Reworking an antibody Fv against a Desulfuribacillus DUF3243 protein

The starting design was an antibody Fv that lay across the helices of a DUF3243 domain-containing protein from Desulfuribacillus. All structures and binding effects here were computed, not measured.

Target: MSVLDNFDEWKGYLAKRISQAESMGMSQDSIALAATKVGDFLAESVEPQNREEQLLKEMWVNSNEQEQQAIANALVKMLDNNR

Starting Fv: VH: QVQLQESGPGLVKPSETLSLTCTVSGGSISSGVGYSGWIRQPPGKGLEWIGSIHHTGRANYNPSLKSRVTISVDTSKNQFSLKMNSMTAADTAVYYCARLELYFSRRGGRLVIDIKMYWGQGTLVTVSS VL: QSALTQPPSVSGAPGQRVAISCTGSSAIISDDNFAHWYQQLPRTAPKLLIYGSDTRPSGVPDRFSGSQSGTSASLVITGLQPEDEADYFCQSRDKSLSSSVFGTGTKVTVL

Structure prediction before any mutation:
């Protein structure tokens, strides 16, 4: 299972938890920070299977927290638009 | 361990503005994944959601209260606040601050995402002449 | 007039099962809009008991369970204990207003 396949699966789980939390408090601004926790887990636990995933992993591990939030936010928006 | 404490006056005169502050200790409003908010409960009655705020300043409000409520956050003091204008006797209630956070942990090689909610002890606000 | 209706009270003897209903409109409870449950012990702040219709946060005993069907949600307490005597509130989002709504509340009495 590729890094992007794992991220999409974990993004779905994360989105469910965020949706549940939002329905208790009604805000959408936490997604990017939350997704960096998923990204760190995947970068640590899953091997890239193609050049695109290798690039994403290299970008991630060489980025600071603010840059990671930007990467995660872009990926979340991309996956949300493809639903 | 995250703790929340309300502070502010317990007595407000009719037509005046209520101002409450919630101080968060044992955790950070800006670095946690979550939301902060206010809920009230008239004596002997049910719970009413007032509104919530993200540490970036984005707030959502109960539509029935929105015209007279403002929630704000001060991340440098790790506090969030409630202002409610034009108080009446119907606004007499226990006011709770609350915070909801996502917790990330590992269990058997899996990432587990859980929701935790923290409440202050509540503060009674009486609207009386 | 709450948009989420609960019975005002239910009771049971120790060890018995009690169930609390929470009924709303499809804008408030539906297949993609879930109920949450809070327990409020006497003279204390509420605490989150069940979220996402059926999920227990860490530390909530498994004798508490939740479910949802159609426009109704249910909280079930099995093996009822004296410390379960409390007020219970459901809560959900009103999708049409982007707001949070609490149910009318149910007092559980342990006989």
């Amino acid at each position: 299972m590729s890094v992007l396949d794992n991220f999409d699966e974990w993004k779905g789980y994360l989105a469910k938890r965020i949706s549940q939390a939002e329905s208790m408090g009604m805000s959408q601004d936490s997604i990017a920070l939350a997704a960096t926790k998923v990204g760190d887990f995947l970068a640590e636990s899953v091997e890239p299977q193609n050049r695109e995933e290798q690039l994403l992993k290299e970008m991630w591990v060489n980025s600071n927290e603010q840059e990671q939030q930007a990467i995660a936010n872009a990926l979340v928006k991309m996956l949300d638009n493809n639903r | 361990q995250v703790q929340l404490q309300e502070s502010g006056p317990g007595l407000v005169k009719p037509s005046e503005t209520l101002s409450l502050t919630c101080t968060v200790s044992g955790g950070s409003i800006s670095s946690g994944v979550g939301y902060s908010g206010w809920i009230r409960q008239p004596p002997g009655k049910g719970l009413e959601w007032i509104g919530s705020i993200h540490h970036t300043g984005r707030a959502n409000y109960n539509p029935s209260l929105k015209s007279r409520v403002t929630i704000s956050v001060d991340t440098s003091k790790n506090q969030f606040s409630l202002k409610m204008n034009s108080m009446t006797a119907a606004d007499t209630a226990v006011y709770y601050c609350a915070r909801l956070e996502l917790y990330f942990s590992r269990r058997g090689g899996r990432l587990v995402i859980d929701i935790k909610m923290y409440w202050g002890q509540g503060t009674l606000v009486t609207v009386s002449s | 007039q709450s948009a989420l209706t609960q019975p005002p009270s239910v009771s049971g003897a120790p060890g018995q099962r009690v169930a609390i209903s929470c009924t709303g409109s499809s804008a408030i409870i539906s297949d993609d809009n879930f109920a949450h449950w809070y327990q409020q012990l006497p003279r204390t702040a509420p605490k989150l008991l069940i979220y996402g219709s059926d999920t227990r946060p860490s530390g909530v005993p498994d004798r508490f369970s939740g479910s949802q069907s159609g426009t109704s949600a249910s909280l079930v307490i099995t093996g009822l204990q004296p410390e379960d005597e409390a007020d219970y509130f459901c809560q959900s989002r009103d999708k049409s207003l982007s707001s949070s709504v609490f149910g009318t509340g149910t007092k559980v009495t342990v006989l």

H: and L: mark the heavy and light chains, each numbered sequentially, and unprefixed residues are the target's. CDR-H3 stretched from Tyr13 to Phe41, CDR-H2 met the Gly25 loop and Asp29, and the light chain gathered around Gln20, Ser23 and Met24. Each trial modified the current lead, initially this design.

The first trial was H:Y35L/H:S52P/H:I113L/L:S99T. H:Tyr35 had rested on Ser27, H:Ser52 had hydrogen-bonded to Gly25, H:Ile113 had gripped Tyr13, Leu14 and Arg17, and L:Ser99 had no stable contact. My read was a probable loss in predicted affinity. No reliable pose emerged, though proline could not have kept serine's hydrogen bond.

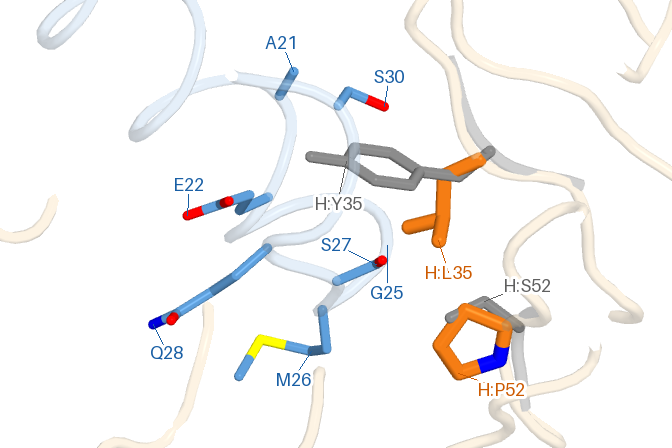
H:Y35L/H:S52P overlaid on the lead's pose near Gly25 and Ser27, with old side chains gray, new ones orange and target residues blue. The close-ups each come from a single predicted structure, whose polar contacts are dashed; only those that persist from model to model count as bonds in the text.

In H:R58T/H:M117I/L:S100Q, H:Arg58 had formed a salt bridge with Asp29, H:Met117 had been off the target, and L:Ser100 had grazed Met24. I flagged this as probably indistinguishable from the lead, which stayed. H:Thr58 and H:Ile117 made no lasting contact, while L:Gln100 reached Gly25, perhaps offsetting the lost bridge.

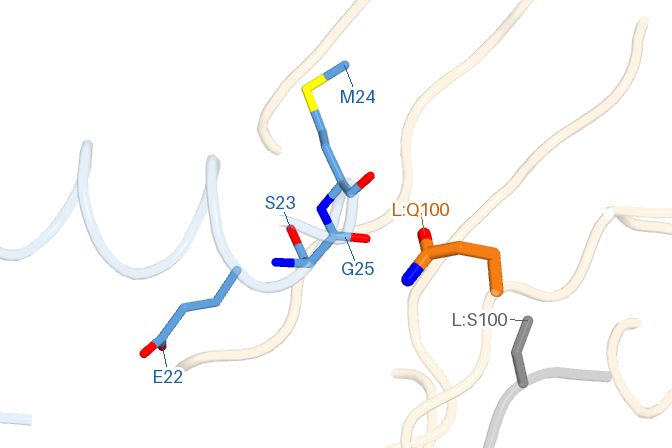
L:S100Q beside Met24 and Gly25.

H:F104Y/H:R107G replaced a ring lying on Leu14, Ala34 and Lys37 and an arginine with no steady partner. This variant was predicted to bind more weakly than the lead. Its pose was uncertain, leaving no contacts to explain why.

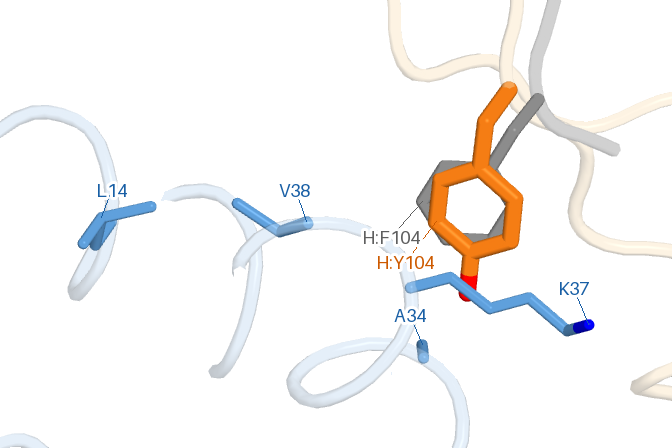
H:F104Y among Leu14, Ala34, Lys37 and Val38.

H:S52H/H:I113V/H:I115E/L:H36L altered the Gly25 hydrogen bond, the grip on Tyr13 and Arg17, and two residues covering Gln20 and Met24, with L:His36 also bonding to Ser23. I read a large loss in predicted affinity. The variant found no dependable pose. Putting a charge against Ala21 and Met24 may have been costly, as may removing histidine's polar ring.

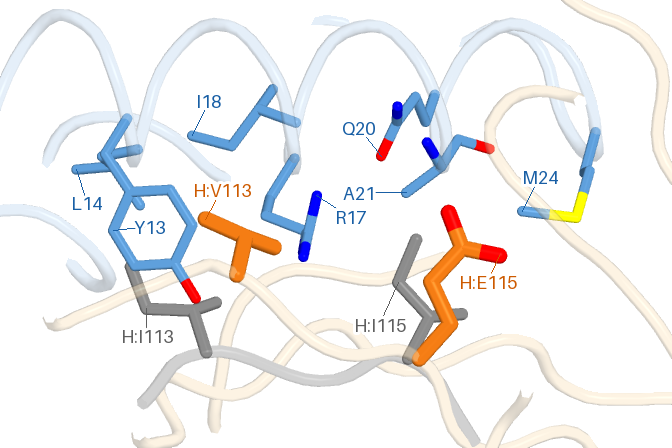
H:I113V/H:I115E overlaid on the lead's pose near Tyr13, Arg17 and Met24.

In H:H54Y/L:R93W, H:His54 had touched Asp29 and bonded to Ser30, and L:Arg93 had leaned on Ser23. The pair came out as probably tighter in the model and became the lead. H:Tyr54 bonded to the Gly25 backbone and lay on Ser27, while L:Trp93 covered Ser23 and Gly25. Glycine leaves the backbone exposed, which plausibly suited broad rings, though neither replacement was tested alone.

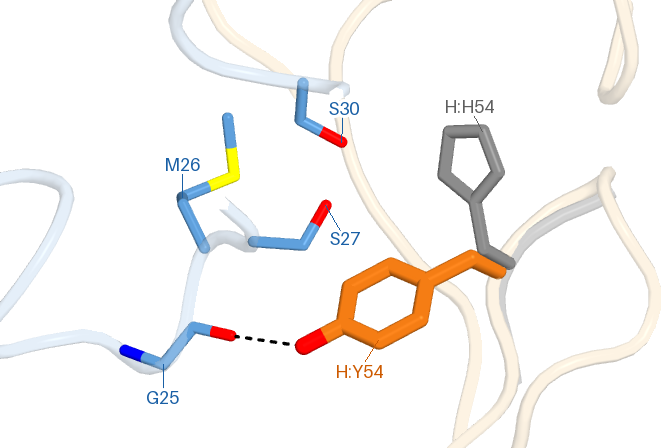
H:H54Y by Gly25, Ser27 and Ser30, with the old binder overlaid on the new pose.

Next came H:G32S/H:L100A/H:L102Y/L:F34I. H:Gly32 had brushed Leu33, both leucines had contacted Met26, H:Leu100 also Met24, and L:Phe34 had covered Ser19, Gln20 and Ser23. Much weaker binding was predicted. Without a trustworthy pose, I could only suspect that shrinking one leucine and enlarging the other spoiled the fit around the methionines.

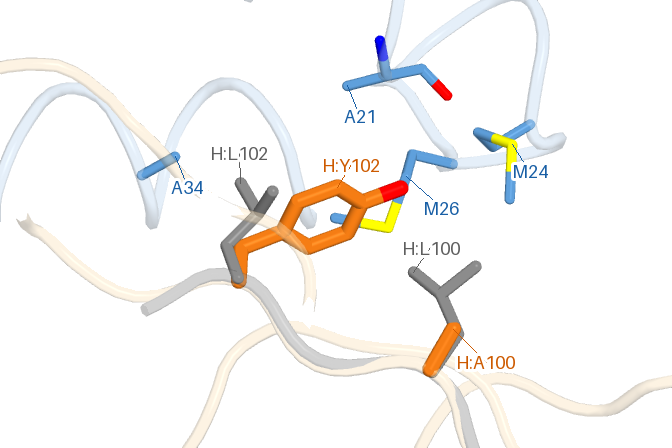
H:L102Y/H:L100A overlaid on the lead's pose near Met24 and Met26.

L:F34T/L:H36L/L:G52F/L:W93L changed three rings around Ser23, including the histidine bonded to its backbone, and a glycine skimming Gln20. My read was a steep drop in computed affinity. No convincing pose formed. Stripping the rings likely removed both surface coverage and hydrogen bonding.

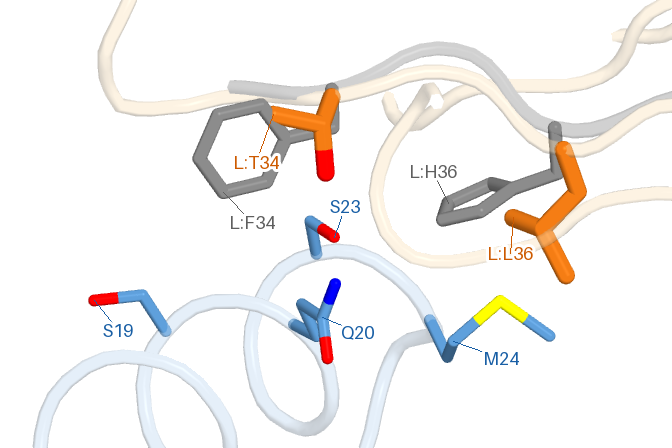
L:F34T/L:H36L overlaid on the lead's pose near Gln20, Ser23 and Met24.

Before H:F104Y/H:I115F/L:S100N, H:Phe104 had sat on Ala34, Lys37 and Val38, H:Ile115 had only grazed Met24, and L:Ser100 had no steady partner. I flagged the variant as predicted to be tighter, and it became the lead. H:Tyr104 lay along Lys37, Val38 and Phe41, H:Phe115 spanned Gln20, Ala21 and Met24, and L:Asn100 skimmed the Gly25 region. The larger ring at H:115 plausibly filled spare room. H:F104Y had also appeared in a losing variant, so its own worth remained unclear.

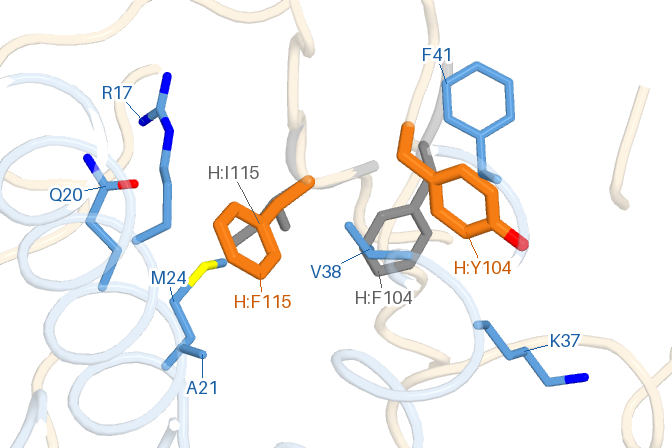
H:F104Y/H:I115F against Ala21, Met24, Val38 and Phe41.

H:R58K/H:L111F/L:H36S/L:G52V involved the Asp29 bridge, a leucine nestled against Val38, Phe41 and Leu42, the histidine bonded to Ser23 and Met24, and the glycine beside Gln20. The variant was expected to bind far more weakly. Its placement was unresolved, but serine was probably too short to do histidine's job, and the bulkier replacements may have crowded the interface.

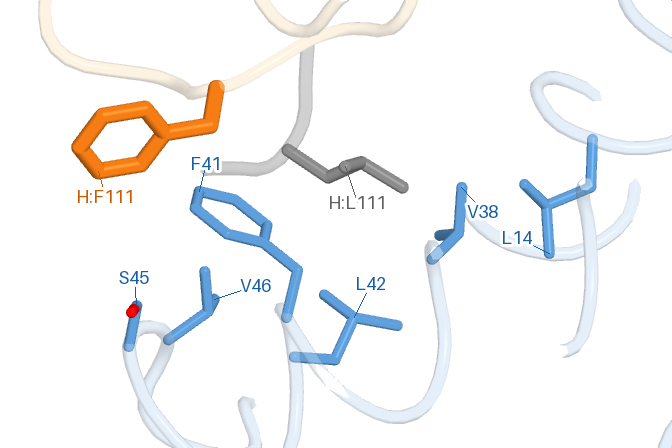
H:L111F overlaid on the lead's pose near Val38, Phe41 and Leu42.

In H:Y54H/H:S105L/H:I113E, H:Tyr54 had held the Gly25 loop, H:Ser105 had brushed Phe41, and H:Ile113 had lain on Arg17 and made backbone hydrogen bonds with it and Tyr13. I read this as a large loss in modelled affinity. H:His54 returned to Ser30, and H:Leu105 found no partner. H:Glu113 formed a salt bridge with Arg17, but the backbone bonds disappeared. The bridge apparently could not repay the losses there and at the loop.

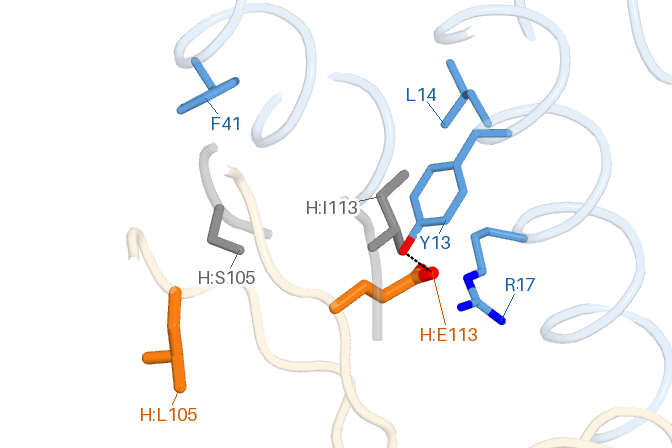
H:I113E/H:S105L near Tyr13, Arg17 and Phe41.

H:S105R/H:L111I replaced the serine at the edge of Phe41 and the leucine on Val38, Phe41 and Leu42. I flagged it as predicted to be looser than the lead. Both new residues kept the same partners, so the contacts did not explain the decline.

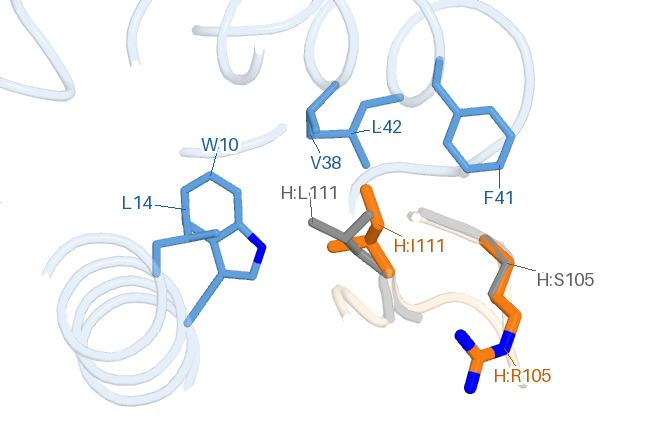
H:L111I/H:S105R near Val38, Phe41 and Leu42.

H:Y54H/H:Y104F/H:F115I/L:F34H restored three starting residues where rings had covered the Gly25 loop, Lys37 to Phe41, and Gln20 to Met24. It also changed the ring on Lys16, Ser19 and Gln20. Weaker binding was expected. L:His34 bonded to Ser19 and Ser23, but H:His54 only brushed Ser30, H:Phe104 traded Phe41 for Ala34, and H:Ile115 kept just Met24. Reduced packing likely outweighed the new bonds.

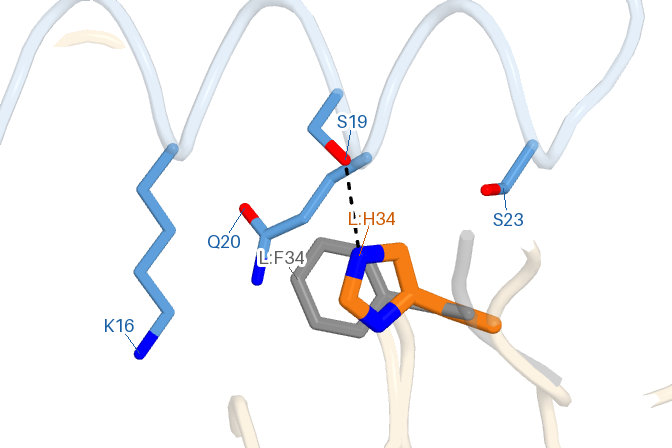
L:F34H beside Lys16, Ser19, Gln20 and Ser23.

In L:Y51H/L:G52S, the framework tyrosine had covered Gln20 and Met24, and the glycine had skimmed Gln20. My read was a probable loss in predicted affinity. L:Ser52 bonded to Gln20, but L:His51 scarcely reached it and left Met24. Hydrophobic cover on the methionine may have mattered more than the added bond.

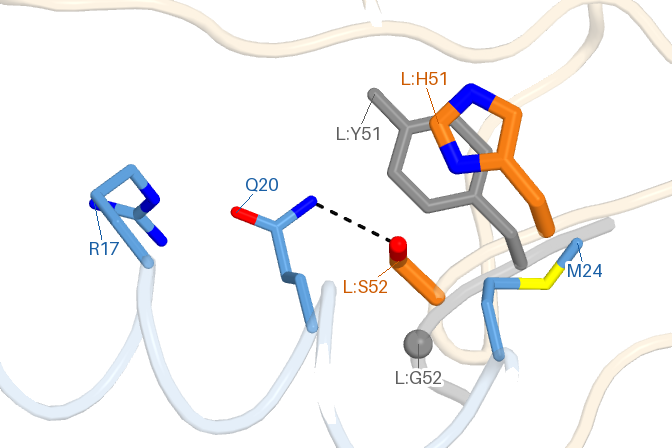
L:Y51H/L:G52S near Arg17, Gln20 and Met24.

H:R107G/H:D114E/L:S53N/L:T55D changed residues without steady contacts, apart from a light touch of L:Thr55 on Gln20. It was computed to be tighter and became the lead. L:Asp55 formed salt bridges with Lys16 and Arg17 and bonded to Gln20, L:Asn53 brushed Lys16, and the heavy-chain replacements stayed off the target. An acid facing this basic patch was the likeliest explanation, though it was not isolated.

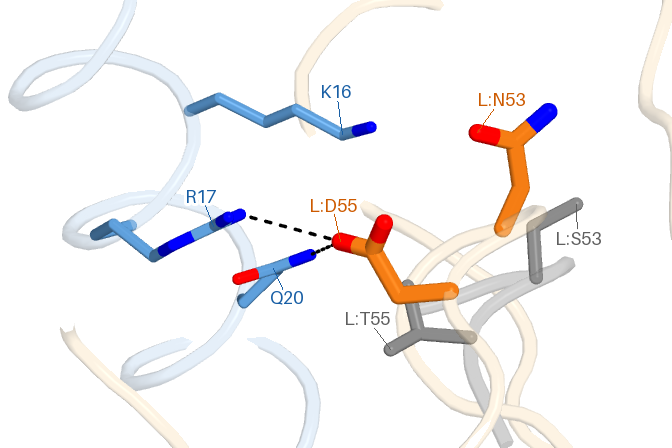
L:T55D/L:S53N facing Lys16, Arg17 and Gln20.

Before H:Y54F/H:L111F/L:N33I/L:G52Y, H:Tyr54 had bonded to Gly25, H:Leu111 had sat on Val38, Phe41 and Leu42, L:Asn33 had touched Ser23, and the L:Gly52 backbone had bonded to Gln20. This variant was predicted to bind much more weakly. H:Phe54, lacking the hydroxyl, moved to Ser30 and Leu33, and L:Ile33 lost contact. H:Phe111 added Leu4, while L:Tyr52 lay on Lys16 and Gln20 without the backbone bond. Extra bulk seemingly could not replace the hydrogen bonds.

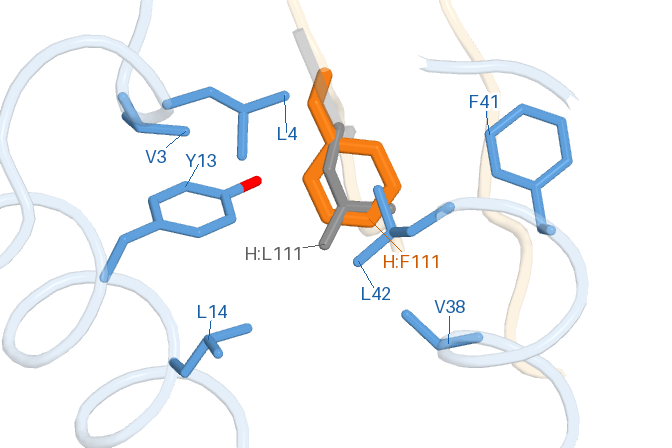
H:L111F among Leu4, Val38, Phe41 and Leu42.

In H:Y104F/H:V112G/H:I113T/L:D55Y, H:Tyr104 had covered Lys37, Val38 and Phe41, H:Val112 had grazed Tyr13, H:Ile113 had gripped Tyr13 and Arg17, and L:Asp55 had bridged Lys16 and Arg17. I read a large loss in expected affinity. H:Phe104 slid to Ala34 and Lys37, H:Gly112 brushed Met1, H:Thr113 kept only a bond to Arg17, and L:Tyr55 disengaged. Losing both the charge pairing and the hold on Tyr13 probably hurt.

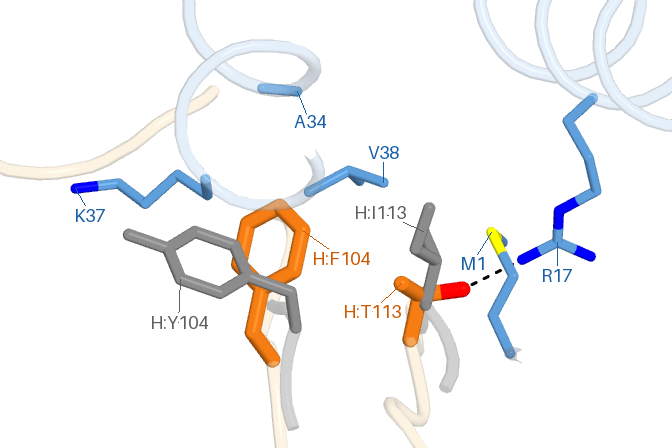
H:Y104F/H:I113T near Arg17, Ala34 and Lys37, with the old binder overlaid on the new pose.

The best design overall combined H:H54Y/L:R93W, H:F104Y/H:I115F/L:S100N and H:R107G/H:D114E/L:S53N/L:T55D. It had a confidently modelled interface and was predicted to bind far better than the start.

Final Fv: VH: QVQLQESGPGLVKPSETLSLTCTVSGGSISSGVGYSGWIRQPPGKGLEWIGSIYHTGRANYNPSLKSRVTISVDTSKNQFSLKMNSMTAADTAVYYCARLELYYSRGGGRLVIEFKMYWGQGTLVTVSS VL: QSALTQPPSVSGAPGQRVAISCTGSSAIISDDNFAHWYQQLPRTAPKLLIYGNDDRPSGVPDRFSGSQSGTSASLVITGLQPEDEADYFCQSWDKSLSSNVFGTGTKVTVL

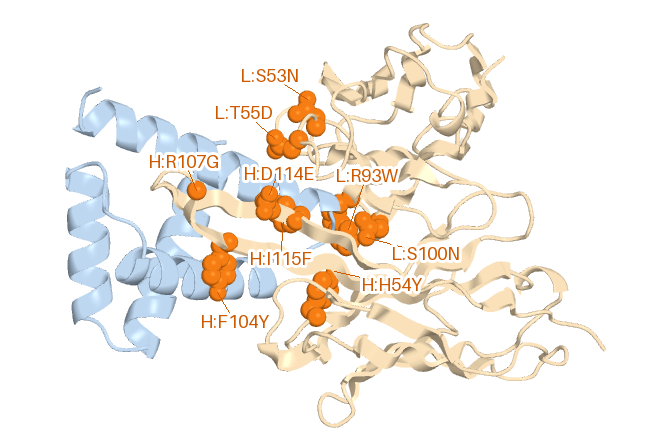
The final complex, with the target pale blue, the binder pale orange and changed side chains as orange spheres.

For this target, the predictions favored hydrophobic cover on Met24 and Met26, supplied by H:Leu100, H:Phe115 and L:Tyr51. Around Ser23 and Gly25 they favored rings that also hydrogen-bond, namely H:Tyr35, H:Tyr54, L:His36 and L:Trp93. The Val38, Phe41 and Leu42 patch suited H:Leu111, with H:Tyr104 alongside. Lys16 and Arg17 suited acids at L:54 and L:55, while H:Ile113 supplied packing and backbone bonds at Tyr13 and Arg17. The H:Arg58 bridge to Asp29 looked more negotiable.

The predictions disfavored acids at H:113 or H:115, loss of the H:Tyr54 hydroxyl, and any tested replacement of H:Leu111, H:Ile113, L:Phe34, L:His36 or L:Gly52. Since replacements always came in groups, these are warnings about combinations, with the blame on any one position inferred.